Interviewer: The target is a DUF4240 domain-containing protein from Myxococcota, possibly a single domain of it.

Its sequence is: MLERLLRALTPEDVAGFAHIFETLHARAYRWDLWHAAYVIEGGCSDDGFTDFRSGLIGLGREVFENALRDPLTLARLSGDSAFSQEGMRYAARRAYERITGRRLAVDVARAIEPAGEQLDEEVFLRKYAELERRFGPR

The starting design, an 83-residue minibinder, is: ARERIRAIRERLREVGKGLDPEELEEAARDAMVILFLASLSPGEPLDPEFEAVASGPEPSVWAMMRYLLGFDEEEVAEYRRRR

A model of the two together, with the target as the first chain:
């Protein structure tokens, strides 16, 4: 659905969407959020964390900004909340190519490592235990 | 600023008019994401009308259909009857 809606916009607006989406993705590239994703999903690869961050953006501004400040704010969401969103990241590129016939280049600086402090597993499992209890796999 | 966001909403409304009822919930959520990111453009103020709908006491698919996809009350009531 997202790609179909974006195809109705101007190429400039579609490119702007892609740029801002990748900017938010880069802002969420943080160890504290990755630890929370790990706890929520019972493990979290690089690709798993990419889909988790897309899901946070898809939950809206308030959820996204609160999670950036403190991942424990995610415990306020309904216990049936879904965080992972596969394919959302590519919708704007497909829409842009459909409209213009050209590839979309999105130049957003990507950090080599997540921001913040990487914690030992034992430490972050205790820190985010509420998220595991509420959302963790059974 | 506000004129760009209104233009985006109008284009999304035209897509919404052509959707089957089972597609409207997904379309409303995706339209919300598009407008959220559009409001973050550098130098543009936040759209207060969007904030009111998204942060209201009853954010629902029906409210998003009315505000984000431009459906009127009769159109929403018709879709609600079909469910």

What is the site like?

Designer: It is mostly helical, running from the target's Met1 through Leu5 and Leu9 to Phe17, Ile20 and Leu24, beside a stretch around Arg61. The binder lays its first two helices across it. The structures and binding effects I describe may be plausible, but they are computed, not measured.

Interviewer: Does the binder candidate Ile34Ala + Phe36His improve affinity?

Designer: No, predicted affinity drops sharply. On helix 2, Ile34 nestles among the target's Leu2, Leu5, Leu6 and Phe17, while Phe36 meets its Leu24, Gly60 and Arg61. The candidate cannot be placed reliably. Alanine is smaller and histidine more polar, so both could weaken hydrophobic packing, but their effects can't be separated.

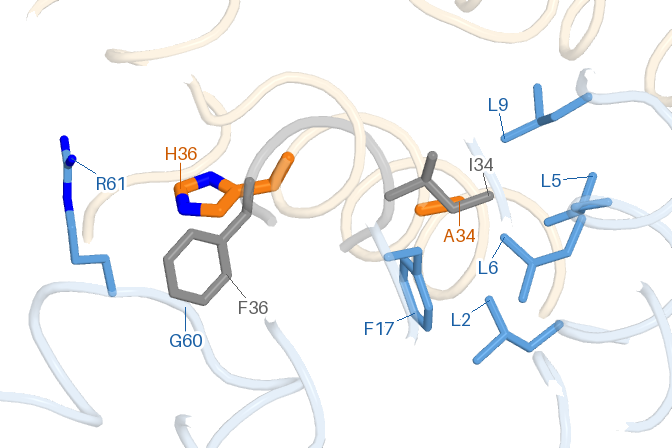
Ile34Ala + Phe36His, with old side chains gray, new ones orange, and target residues including Leu5, Phe17 and Arg61 blue. These views use one predicted model apiece and draw its polar contacts as dashes; the text goes by what most predictions agree on, which may be fewer bonds.

Interviewer: Characterise the effect of Ile8Lys + Leu19Asp + Glu51Arg on binding.

Designer: Very unfavourable: modelled binding suffers, and no dependable arrangement emerges. Originally, Ile8 on helix 1 rests against the target's Leu9 and Asp13, loop residue Leu19 covers its Met1, and Glu51 on helix 3 grazes its Arg61. Charging two hydrophobic positions and putting arginine near arginine could each contribute.

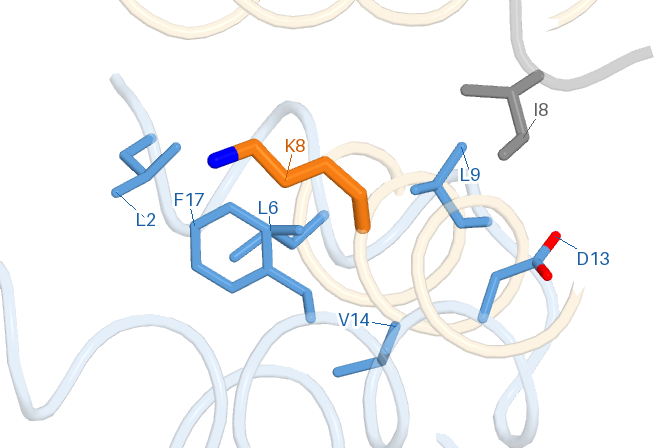
Ile8Lys, overlaid on the earlier design's pose, near target Leu9, Asp13 and Phe17.

Interviewer: Characterise the binding outcome of Met32Gln.

Designer: Essentially unchanged binding is predicted. Met32 on helix 2 only brushes the target's Gly58, and glutamine makes no lasting contact, so there seems little to lose. The start remains the running best.

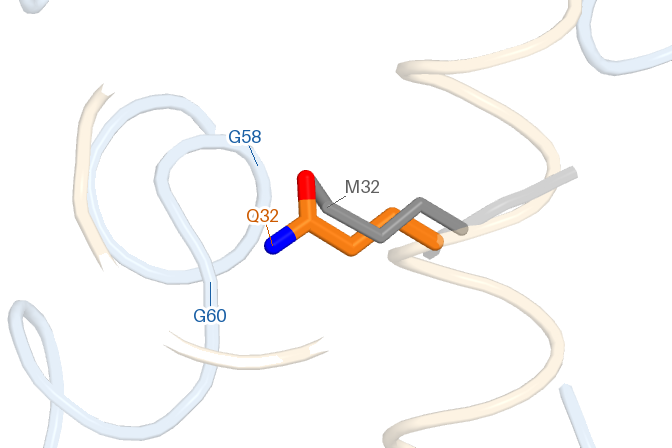
Met32Gln beside target Gly58 and Gly60.

Interviewer: Does Glu23Asp + Leu37Ala bind less or more avidly than the running best?

Designer: About equally avidly, by prediction, so it isn't kept. Both mutations shorten helix 2 side chains. Asp23 still meets the target's Met1 but loses the salt bridge to its Arg4. Ala37 retains the target's Phe17 and Ile20 but no longer reaches Phe21 or Leu24. A new contact between binder Val33 and target Met88 may partly compensate.

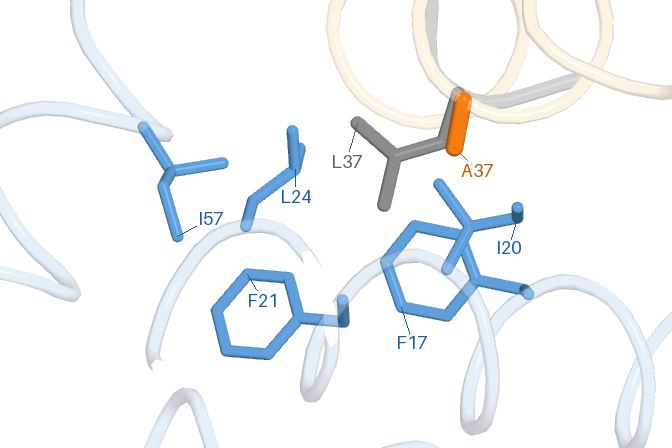
Leu37Ala facing target Phe17, Ile20, Phe21 and Leu24.

Interviewer: Does Ala27Ile + Leu37Phe improve affinity?

Designer: No, computed affinity falls a long way. On helix 2, Ile27 adds the target's Leu5 to its Met1 contact, and Phe37 adds target Ile57 to leucine's partners. Yet the binder's Leu19 and Glu26 both lose target Met1. Perhaps the extra bulk shifts how the helix sits; touching more residues need not mean fitting better.

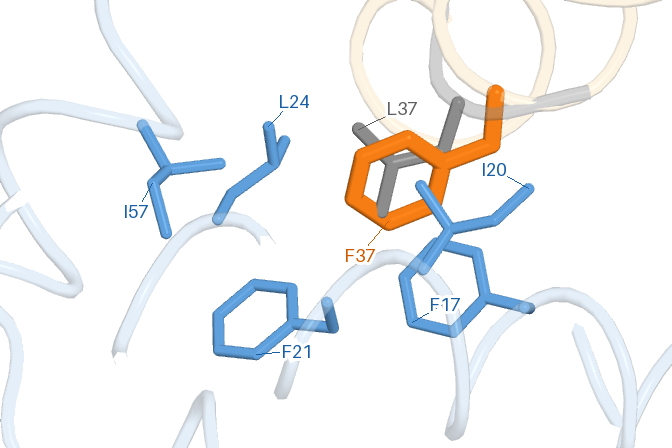
Leu37Phe among target Phe17, Ile20, Phe21, Leu24 and Ile57.

Interviewer: What is the effect of Ile8Glu + Glu26Gln + Phe36Arg?

Designer: Strongly unfavourable in the prediction, with no trustworthy placement. Glu26 on helix 2 originally lies against the target's Met1, and glutamine is a mild substitute. The others replace hydrophobic contacts with an acid near target Asp13 and a base near target Arg61. Repulsion and lost packing are both plausible causes.

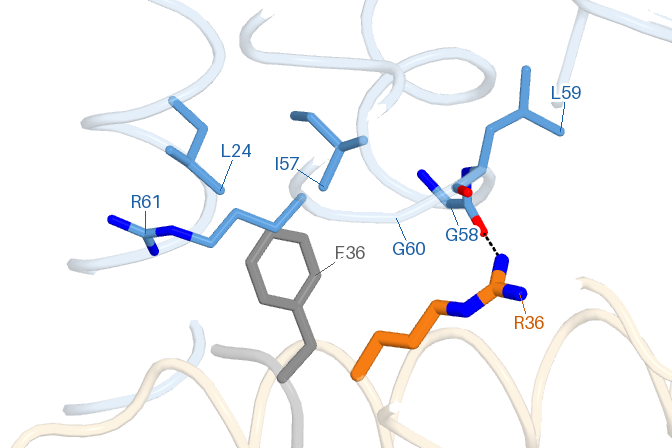
Phe36Arg near target Leu24, Ile57 and Arg61.

Interviewer: And the binding outcome of Val15Asp?

Designer: Severely impaired binding is predicted. Val15 on helix 1 leans on the target's Leu5, and with aspartate the binder has no convincing position. This single mutation suffices, probably because a carboxylate pays heavily for leaving water to sit against leucine.

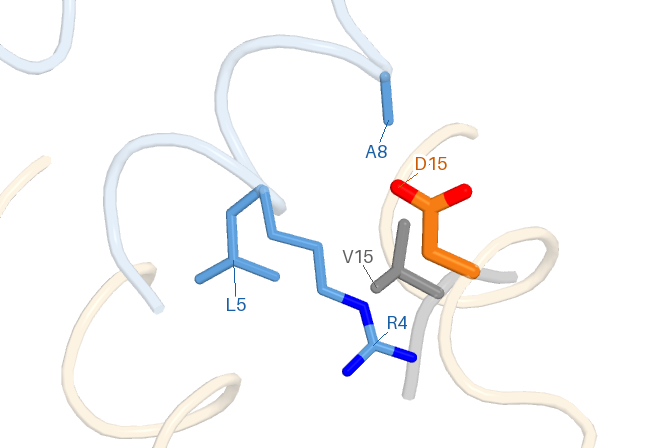
Val15Asp, overlaid on the earlier design's pose, with target Arg4, Leu5 and Ala8.

Interviewer: Does Ile8Val + Leu12Ile bind less or more avidly?

Designer: Less avidly, as modelled. Val8 keeps the target's Leu9 but loses Asp13. Leu12, also on helix 1, sits snugly against target Leu5 and Leu9, whereas isoleucine only skims them. Both replacements are hydrophobic, which suggests that reach and shape matter too.

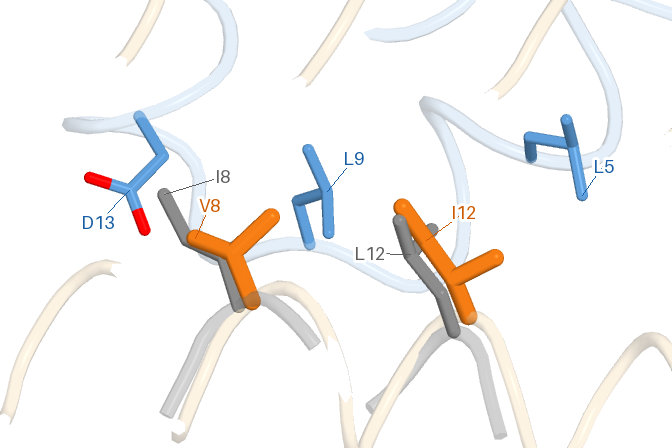
Ile8Val + Leu12Ile opposite target Leu5, Leu9 and Asp13.

Interviewer: Does Leu46Glu + Glu51Gln raise affinity?

Designer: No, expected affinity is about steady. Loop position 46 goes from a glancing contact with the target's Arg61 to a salt bridge, while position 51 stays marginally in touch with that arginine. Exposed salt bridges often gain little because water competes for the charges, which may apply here. The start still stands.

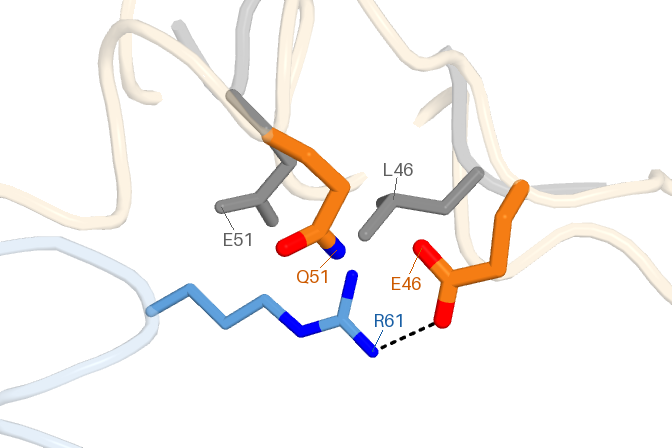
Leu46Glu + Glu51Gln around target Arg61.

Interviewer: Characterise the effect of Phe36Trp.

Designer: Favourable: predicted binding improves. Tryptophan keeps phenylalanine's contacts with the target's Leu24, Gly60 and Arg61, and also reaches Ile57 and Phe64. Its larger ring appears to fill this largely hydrophobic recess more fully. This candidate becomes the running best.

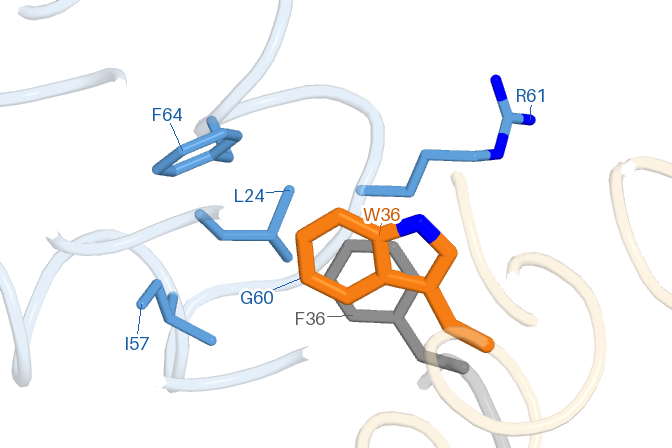
Phe36Trp with target Leu24, Ile57, Gly60, Arg61 and Phe64.

Interviewer: What is the binding outcome of adding Gly56Gln?

Designer: Little change in computed binding. Either residue at this loop position just grazes the target's Glu62. Elsewhere, binder Ala27, Pro57 and Glu58 pick up target Leu5, Glu62 and Leu77 respectively, but with no evident benefit, and the candidate is set aside.

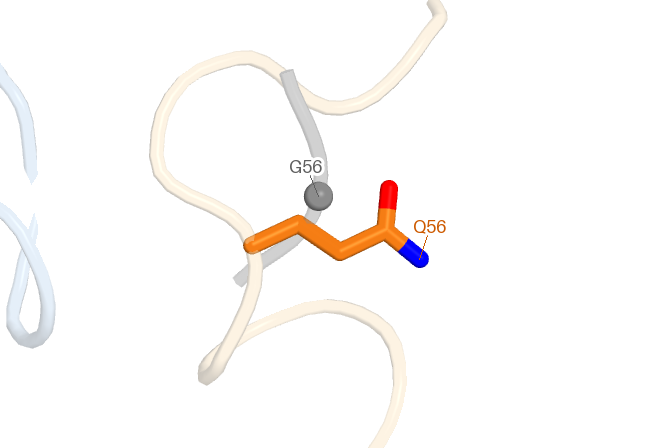
Gly56Gln, with no target residue near enough to draw.

Interviewer: Is Asp30Pro + Ile34Phe + Leu37Arg a less or more avid binder than the running best?

Designer: Far less avid, by prediction, and its bound position is uncertain. Asp30 normally touches the target's Met1 and Leu2 and hydrogen-bonds to the Leu2 backbone. Proline would remove that bond and could distort helix 2. Phenylalanine could crowd the space Ile34 occupies, and arginine brings charge toward target Phe17 and Ile20. Any of these could be responsible.

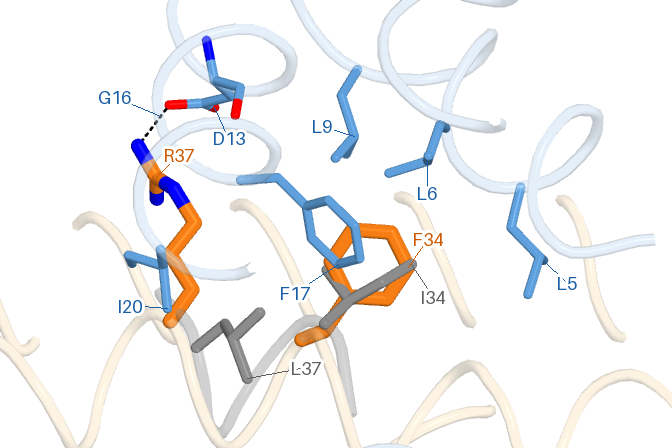
Ile34Phe + Leu37Arg near target Leu5, Leu6, Phe17 and Ile20.

Interviewer: Does Gly16Leu + Pro42Ile improve affinity?

Designer: Yes, modelled affinity improves, and both mutations enter the running best. Neither original residue has a lasting target contact. Leu16 on helix 1 now brushes target Leu5, Ile42 on helix 2 brushes target Asp13, and binder Ser41 gains target Gly16. Replacing glycine and proline might steady the helices, but I can't credit either alone.

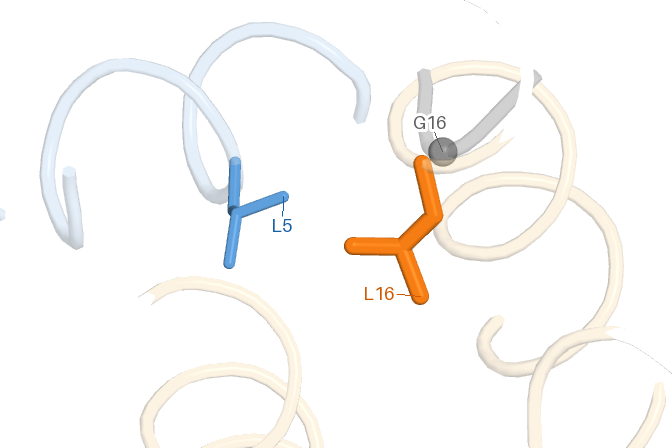
Gly16Leu in the binder beside target Leu5.

Interviewer: How would you characterise the effect of Ser41Ala?

Designer: Neutral: predicted binding is about the same, and serine stays. Both residues at this helix 2 position fit against the target's Gly16 and Ile20, so the hydroxyl seems dispensable.

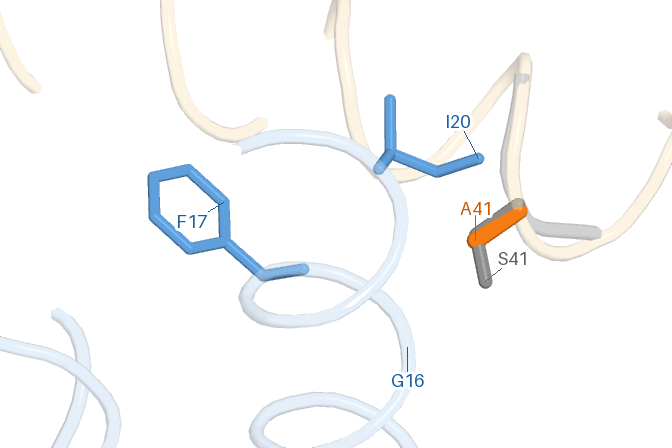
Ser41Ala facing target Gly16, Phe17 and Ile20.

Interviewer: Characterise the binding outcome of Glu26Trp + Asp30Leu.

Designer: Roughly unchanged binding, as computed. Trp26 keeps the target's Met1 and extends to its Gln85 and Met88. Leu30 still meets target Met1 and Leu2 but gives up the backbone hydrogen bond, and binder Leu40 loses target Leu24. Gains and losses may cancel, and neither mutation is carried forward.

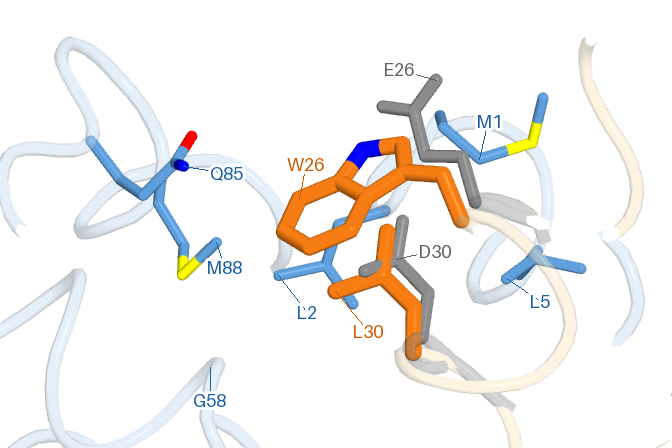
Glu26Trp + Asp30Leu with target Met1, Leu2, Gln85 and Met88.

Interviewer: Does Leu16Gly + Gly56Gln + Leu68Gly bind less or more avidly?

Designer: More avidly in the prediction, making it the running best. Restoring glycine at 16 removes the light touch on target Leu5, Gln56 stays at the fringe of target Glu62, and position 68 on helix 4 has no stable target contact either way. Binder Pro57 gains target Glu62 and binder Glu58 hydrogen-bonds to target Ser78, while Leu40 loses target Leu24. The loop may settle better, but Gly56Gln alone is neutral in the earlier background, so the contacts don't fully explain the gain.

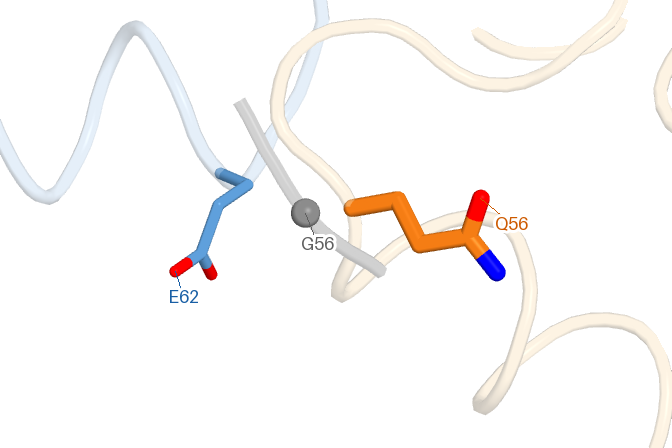
Gly56Gln near target Glu62.

Interviewer: Does Leu37Gln improve affinity?

Designer: No, predicted affinity holds about steady, so leucine stays. Glutamine keeps the contacts with the target's Phe17, Ile20, Phe21 and Leu24, and adds a hydrogen bond to the Phe21 backbone. That bond may offset the cost of putting an amide in hydrophobic surroundings.

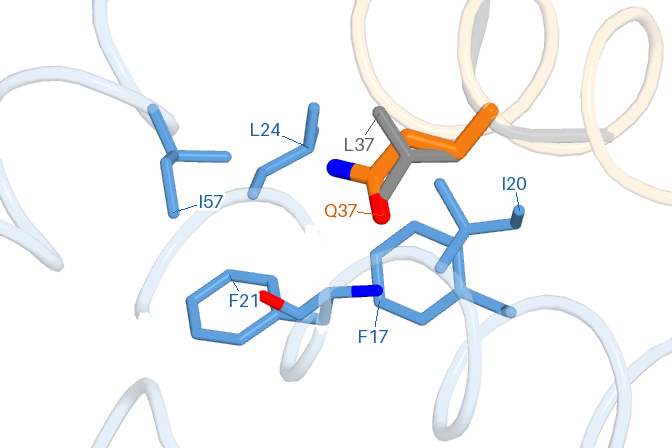
Leu37Gln among target Phe17, Ile20, Phe21 and Leu24.

Interviewer: Which design is best overall?

Designer: The start with Phe36Trp + Pro42Ile + Gly56Gln + Leu68Gly. It is predicted to bind far better than the start, with a confidently modelled interface.

Its sequence is: ARERIRAIRERLREVGKGLDPEELEEAARDAMVILWLASLSIGEPLDPEFEAVASQPEPSVWAMMRYGLGFDEEEVAEYRRRR

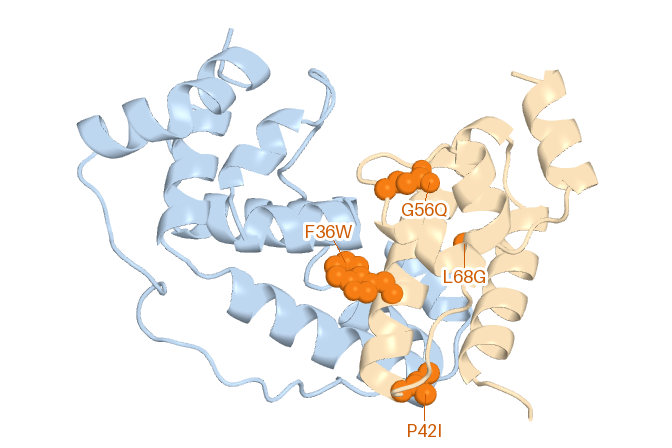
The whole final complex, target pale blue and binder pale orange, with side chains that differ from the start as orange spheres.

Interviewer: So what does this target want from a binder?

Designer: The predictions favour a closely fitted hydrophobic face on two helices. On helix 1, that means Ile8, Leu12 and Val15 against the target's Leu5 and Leu9. On helix 2, Ile34 sits among the target's first leucines and Phe17, and position 36 prefers tryptophan to phenylalanine, the clearest individual gain. A small residue suits 41. Position 37 accepts leucine, glutamine or, in a paired mutation, alanine.

Around that core, the best design has salt bridges from binder Arg4 to target Glu12 and Asp13 and from binder Glu51 to target Arg61, plus loop contacts with target Glu62, Leu77 and Ser78. Extra contacts at the rim, however, often leave predicted binding unchanged.

The predictions argue against aspartate at 15 and against trimming and reshaping 8 and 12 together. They also caution against charge at 8, 19 or 36, proline at 30, resizing 34, and extra bulk at 27 or 37, though that evidence comes only from combined mutations.